# A nanobody against a Spirochaetales helix-turn-helix transcriptional regulator

Target sequence: METKMIGEAIRQLRLAQNMTQQDLMDRAHLTRSQIHYIEKNKRTPRKQTLENISAAFGMSLFELLSYVFQ

Starting nanobody (VHH) sequence: QVQLVESGGGLVQAGGSLRLSCAASGRTDSINIMGWFRQAPGKEREFVAAIVLIYDITYYADSVKGRFTISRDNAKNTVYLQMNSLKPEDTAVYYCAALLDYTSLYRAEAYDYWGQGTQVTVSS

The two are predicted to dock like this:
């Protein structure tokens, strides 16, 4: 019943898929600064950015957010 | 803080439609998710629909999929519930709720702010 923030969910999914931050940066077209702030919940991602991240995981935005809300 | 005001409830015949509105005021920039719940007499409050505001992603209870649509008007800080093909089983007090965190949007206990409720009565 712990609150799951979007950034922590992204980190957990990345690690579950054996991806480095560099792998995610490459697949989602992100800078290292963006990945750092997103995974630490310092900034809420814009919709297009989150769509790129979900696609990098092979997921739709709906599926990614469903993982957060479980 | 946040205030939520529902409107649009009423009496309607089965097969009819209603559109509920929820106007948010106060510190609305902190709201991430808006939801609709309903409570029939003698039953627990149940999830109906929710919208993740910044991403415009919607979720529905199975009992209302295809009949109800949640939407929002960014300019007015207002969320709507369009209810079509209404059934007597849809009779309940409908509540608007606001959730500040990205957590389980299905659980009423997770929501931080609630409206007063609006009665929807569907007659046969």
């Amino acid at each position: 019943m712990e609150t799951k923030m979007i950034g922590e969910a992204i980190r957990q999914l990345r690690l579950a898929q054996n991806m480095t931050q560099q792998d995610l940066m490459d697949r989602a077209h992100l800078t290292r600064s963006q990945i750092h702030y997103i995974e630490k919940n310092k900034r809420t991602p814009r919709k297009q950015t989150l769509e790129n991240i979900s696609a990098a995981f092979g997921m739709s935005l709906f599926e990614l957010l469903s993982y957060v809300f479980q | 803080q946040v205030q939520l005001v529902e409107s649009g409830g009423g009496l309607v015949q089965a097969g009819g439609s209603l559109r509920l509105s929820c106007a948010a005021s106060g510190r609305t920039d902190s709201i991430n998710i808006m939801g609709w719940f309903r409570q029939a007499p003698g039953k627990e409050r149940e999830f109906v629909a929710a919208i993740v505001l910044i991403y415009d992603i919607t979720y529905y209870a199975d009992s209302v999929k295809g009949r109800f649509t949640i939407s929002r008007d960014n300019a007015k800080n207002t969320v709507y519930l369009q209810m079509n093909s209404l059934k007597p089983e849809d009779t309940a007090v409908y509540y608007c709720a606001a959730l500040l965190d990205y957590t389980s949007l299905y659980r009423a206990e997770a929501y931080d702010y609630w409206g007063q409720g609006t009665q929807v009565t569907v007659s046969s």

The site on this regulator comprises helical residues I6, K47, L50, L61, F62, L65, S66 and F69, along with loop residues T44, P45 and R46. The nanobody initially meets it with I33 in CDR1, V52, Y55, I57 and Y59 in CDR2, and Y102, S104 and L105 in CDR3. Numbering is sequential along each chain and follows no antibody scheme.

Every structure and binding effect described here is computed, not measured. Each candidate mutates the current lead, the best nanobody so far, and is compared with it.

## CDR2 against the helices and loop

Modelling places Y59D below the current lead, the starting design. The tyrosine lies against the target's F62 and F69 and hydrogen-bonds to the backbone of F62 and S66. The aspartate variant yields no reliable pose, so its contacts are unknown. A short, charged side chain is probably a poor substitute for a ring between two phenylalanines.

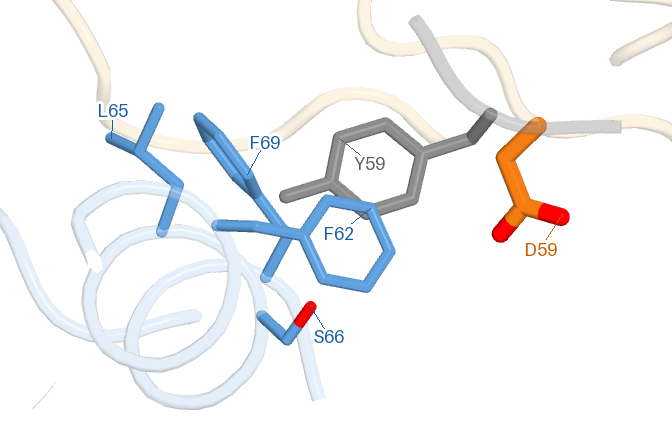
Y59D with the target's F62, L65, S66 and F69, showing the old side chain in gray, the new one in orange and target residues in blue. Dashes in these pictures mark polar contacts in a single prediction; the text counts only contacts that most of the models share.

With I54L, the binder is expected to bind much more tightly, and this candidate becomes the lead. Isoleucine only grazes the target's T44, while leucine also brushes P45 and K47. Moving the branch away from the backbone may help CDR2 settle against the target loop, but such light contacts do not explain so large a gain.

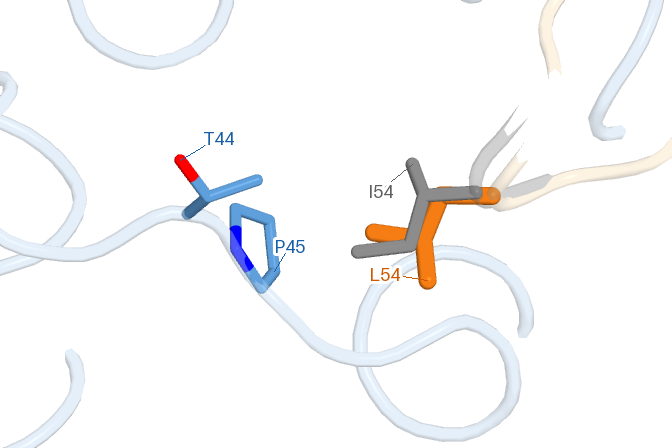
I54L beside the target's T44 and P45.

In terms of predicted binding, Y55Q is a large step backward. The tyrosine nestles among the target's I6, K47, L50 and L65 and hydrogen-bonds to the backbone of P45, while its own backbone bonds to K47. With glutamine, no dependable pose emerges. Its amide can form hydrogen bonds, but presumably cannot replace a broad ring in this largely nonpolar pocket.

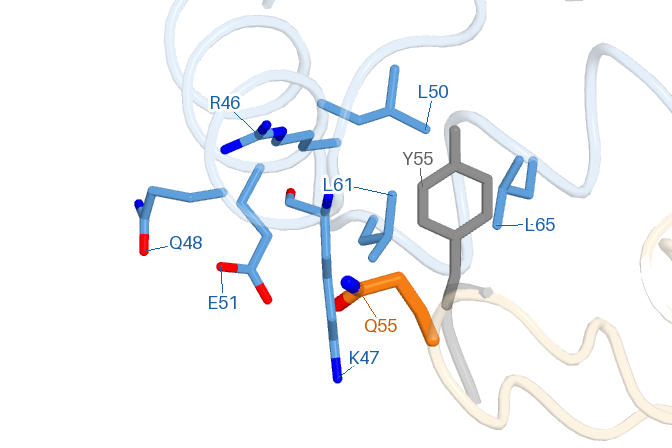
Y55Q, overlaid on the earlier design's pose, with the target's R46, K47, Q48, L50, E51, L61 and L65.

The combination of L54H, Y55V and Y59F is predicted to be unfavorable for binding. H54 retains only a glancing contact with the target's K47. V55 rests on K47 and L61, giving up the tyrosine's hydrogen bonds and its contacts with I6, L50 and L65. F59 loses its predecessor's hydrogen bonds but adds L65, and the binder's Y102 shifts from F69 to L50 and L65. The poorly filled pocket is a plausible cause, though this candidate cannot separate the mutations.

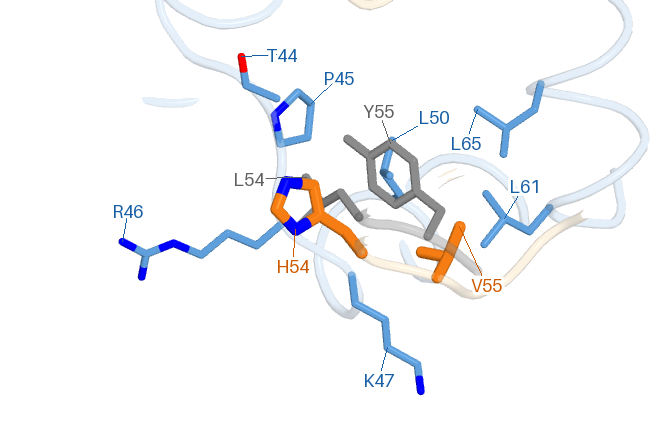
Y55V and L54H with the target's T44, P45, R46, K47, L50, L61 and L65.

Benchmarked against the current lead, the I57Y variant ranks lower for predicted binding. Isoleucine sits on the target's L61, F62 and L65, whereas tyrosine loses L61. The binder's Y55 also loses I6 and its hydrogen bonds to P45 and K47. In CDR3, D101 gains packing on the target's M5 and a hydrogen bond to T44, and Y102 forms a backbone bond with I6. The bulky ring seems to shift the binder at the expense of Y55.

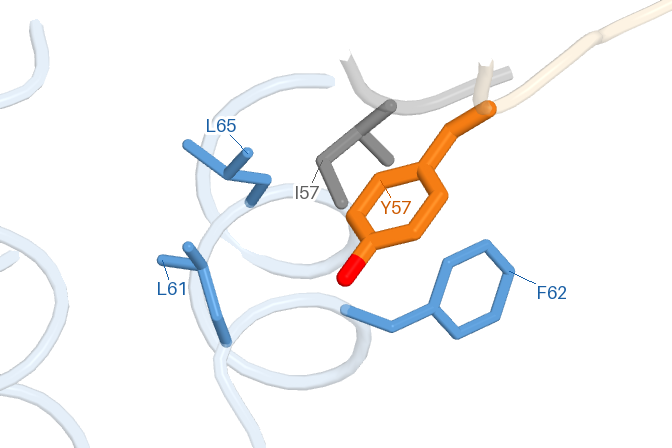
I57Y with the target's L61, F62 and L65.

Modelling puts Y59F alone above the current lead, and the mutation is carried forward. Removing the hydroxyl sacrifices hydrogen bonds to the target's F62 and S66, but the ring keeps its packing on F62, S66 and F69 and adds L65. Close nonpolar fit appears to matter more here than polar bonds. This also suggests that the earlier triple mutant suffered from its changes at 54 or 55.

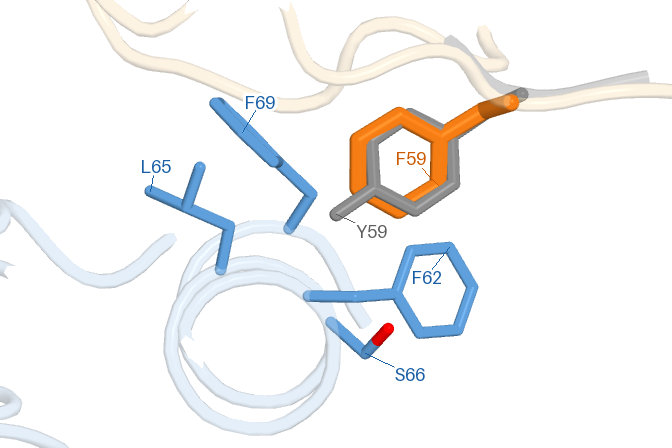
Y59F with the target's F62, L65, S66 and F69.

## CDR3 near I6 and F69

With S104G, the nanobody is expected to bind about as tightly, so the lead is unchanged. In the lead, serine only skims the target's F69. Glycine skims T3 instead, and the binder's Y102 loses F69. This peripheral side chain appears to contribute little.

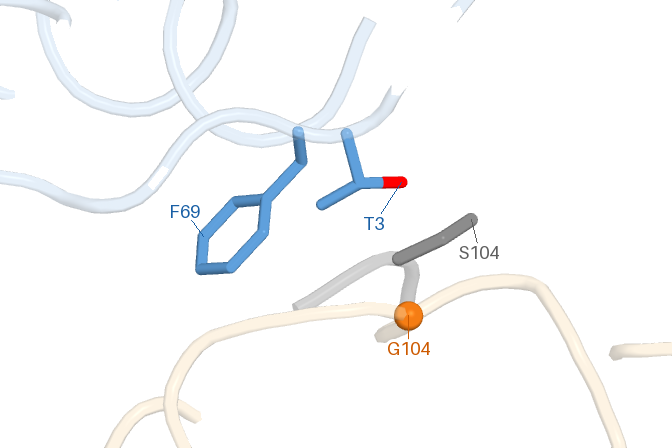
S104G near the target's T3 and F69.

For predicted binding, Y102M is neither a clear gain nor a clear loss, and it is not kept. Tyrosine contacts the target's I6, T44 and F69, while methionine retains I6 and F69. A flexible nonpolar chain seems able to do the ring's job here.

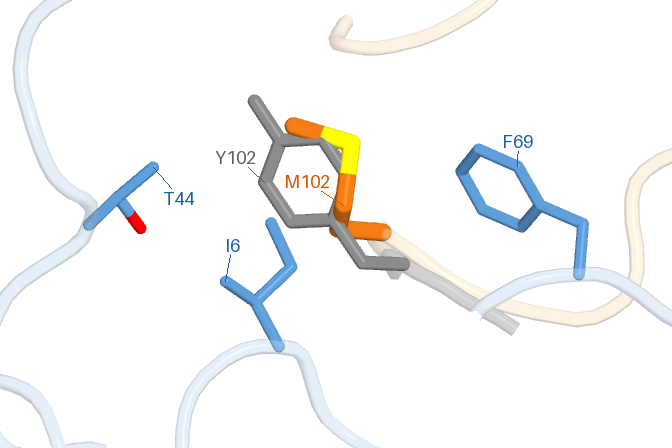
Y102M with the target's I6, T44 and F69.

## The aromatic residues of CDR2

Y55F is computed to be strongly unfavorable for binding. The variant has no trustworthy pose, although it lacks only the hydroxyl that bonds to the backbone of the target's P45. Taken with the glutamine and valine candidates, this suggests that the pocket needs both a ring to fill it and a polar tip to anchor it. The same chemical change thus has opposite predicted effects at binder positions 55 and 59.

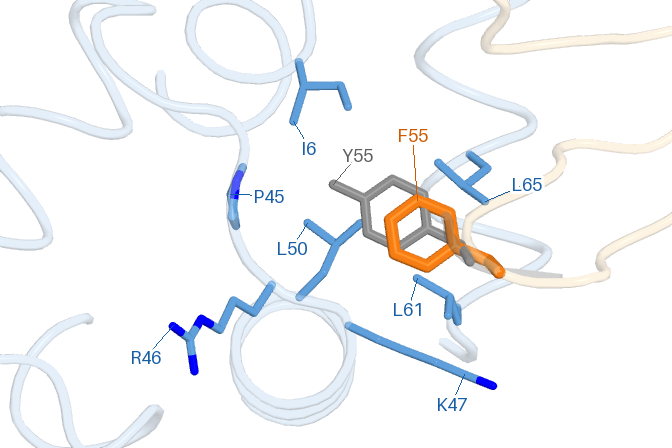
Y55F with the target's I6, P45, R46, K47, L50, L61 and L65.

Against the current lead, the F59W variant ranks far lower for predicted binding. Tryptophan still touches the target's F62, L65 and F69, and trades packing on S66 for a hydrogen bond to it. The binder's S104 also gains a bond to the F69 backbone. These contacts do not account for the drop, although the larger ring may fit awkwardly.

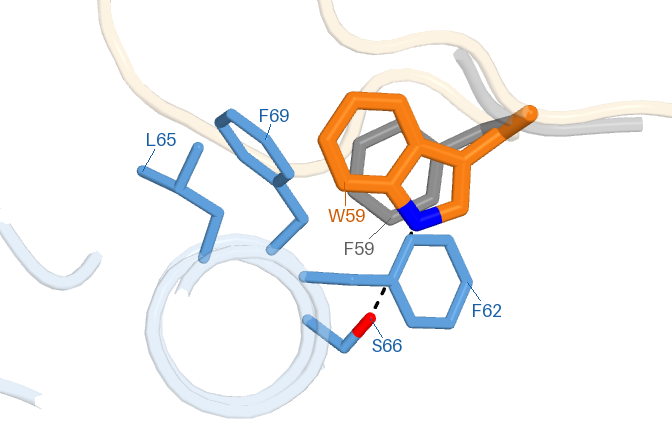
F59W with the target's F62, L65, S66 and F69.

## The surface around L65 and F69

Modelling places the combination of I57V, Y102I and L105P above the current lead, and all three are carried forward. V57 preserves isoleucine's contacts with the target's L61, F62 and L65. I102 keeps F69 but releases I6 and T44, and P105 lies on F69 as leucine did. The binder's I33 and Y106 no longer pack against F69, and Y55 loses its backbone bond to K47. The thinner set of contacts does not explain the gain. Proline may stiffen CDR3, or smaller side chains may seat more easily, but no mutation can be credited individually.

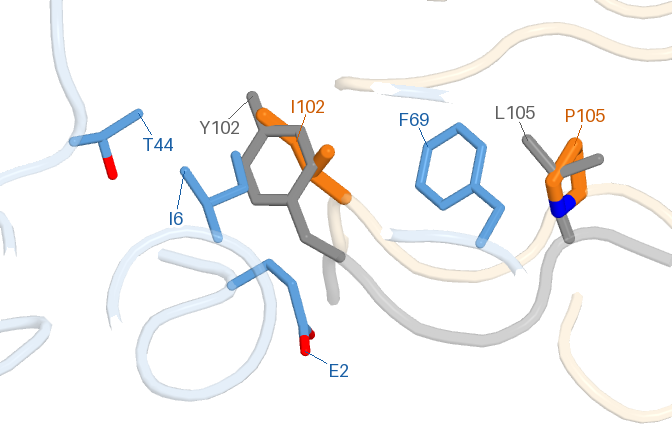
Y102I and L105P with the target's E2, I6, T44 and F69.

With V52F, D56Y and D101E together, the binder is expected to bind much less tightly. F52 adds the target's L65 to valine's contact with F69, and Y56, like the aspartate, merely brushes K47. E101 reaches M5, where D101 had no stable contact. The binder's T103 gains a bond to the target's K4 backbone, and S104 packs against F69. However, Y55 loses L65 and F59 loses F69. The new ring at 52 may crowd those aromatics, though its effect is not isolated.

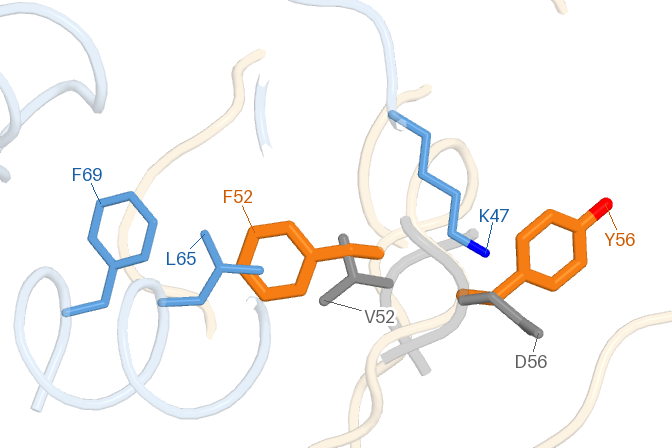
V52F and D56Y with the target's K47, L65 and F69.

In terms of predicted binding, F59W on the updated lead is a step backward. Tryptophan keeps phenylalanine's contacts with the target's F62, L65 and F69 and adds a hydrogen bond to S66, while the binder's S104 settles against F69. A loss in both backgrounds supports the inference that phenylalanine's size suits this spot better.

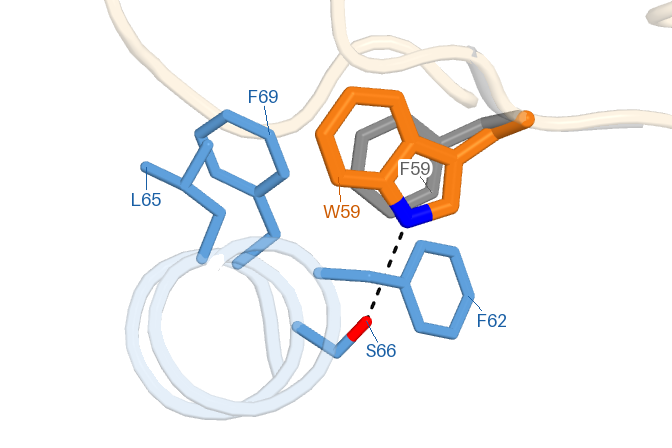
F59W in the updated background, with the target's F62, L65, S66 and F69.

Y106W is predicted to be roughly neutral for binding and is not adopted. Tyrosine only grazes the target's F69, whereas tryptophan packs against it. Extra contact seems to add little, perhaps because other binder residues already surround that ring.

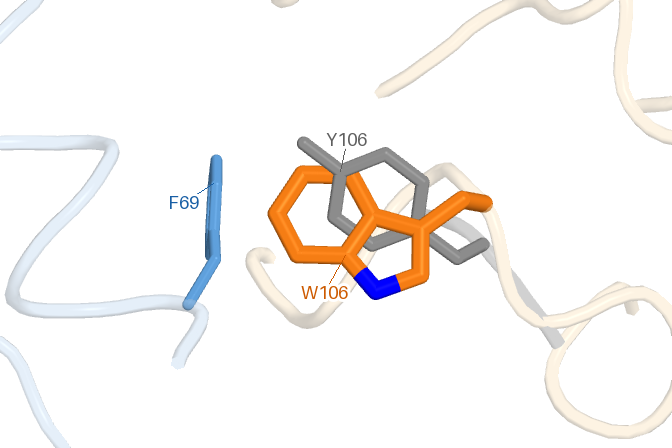
Y106W beside the target's F69.

Compared with the current lead, the variant carrying I33L, I102V and S104G ranks lower for predicted binding. L33 loses isoleucine's faint contact with the target's F69. V102 keeps F69 and adds I6, and G104 lightly touches T3 as well as the F69 that serine skimmed. S104G alone was neutral in an earlier lead, which points tentatively to the other mutations or to the combination. These small contact changes give no clear explanation.

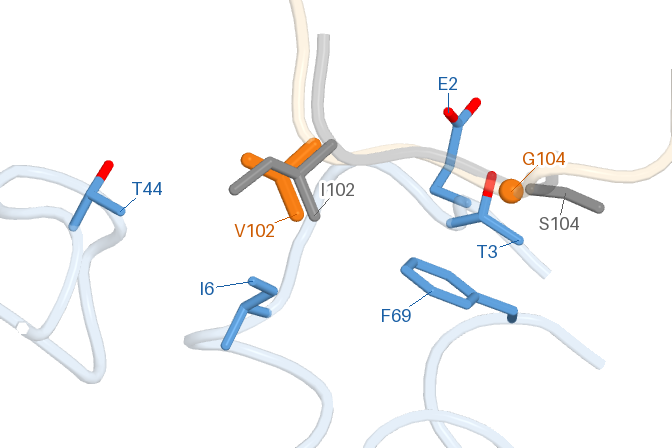
I102V and S104G with the target's E2, T3, I6, T44 and F69.

## The target loop at T44

Modelling puts L54Y below the current lead. Leucine lightly touches the target's T44, P45 and K47, while tyrosine presses against T44 and R46. Firmer contact brings no predicted benefit, possibly because a rigid ring follows this loop less well than leucine does.

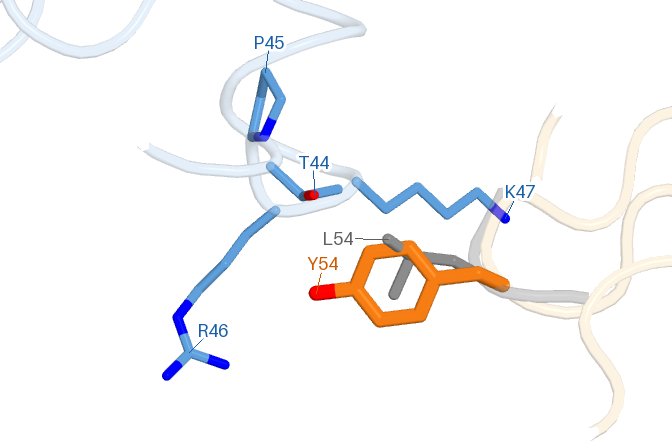
L54Y with the target's T44, P45, R46 and K47.

## What this target wants from a binder

The best design overall carries I54L, I57V, Y59F, Y102I and L105P. It is predicted to bind far better than the start, and its interface is modelled with confidence.

Final nanobody sequence: QVQLVESGGGLVQAGGSLRLSCAASGRTDSINIMGWFRQAPGKEREFVAAIVLLYDVTFYADSVKGRFTISRDNAKNTVYLQMNSLKPEDTAVYYCAALLDITSPYRAEAYDYWGQGTQVTVSS

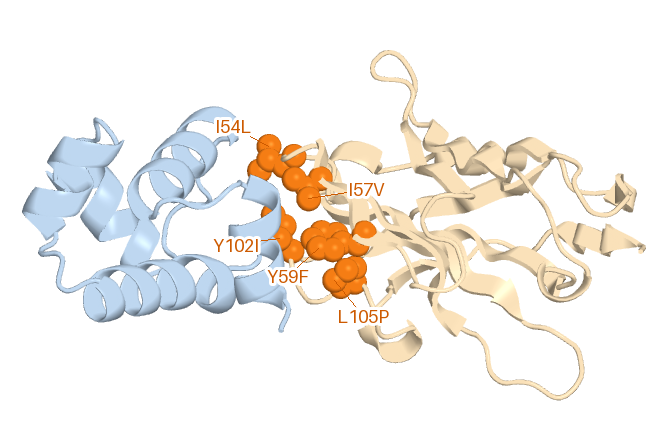
The final complex, with the target in pale blue, the binder in pale orange and side chains that differ from the start as orange spheres.

The predictions favor an interface carried by CDR2. Binder position 55 needs tyrosine, with its ring among the target's I6, K47, L50 and L65 and its hydroxyl bonded to the P45 backbone. Position 59 does best with phenylalanine against F62, L65 and F69. A compact aliphatic residue at 57 suits L61, F62 and L65, and leucine is preferred at 54 despite its light contacts. The binder's V52, I102 and P105 provide modest-sized nonpolar cover for the target's F69, while positions 104 and 106 tolerate the single mutations tried.

The predictions argue against replacing Y55, putting aspartate or tryptophan at 59, or introducing tyrosine at 54 or 57. Added bulk at 52 is also suspect, though it was tried only in combination. Across this site, they favor a close nonpolar fit around the Y55 anchor over extra contacts or hydrogen bonds.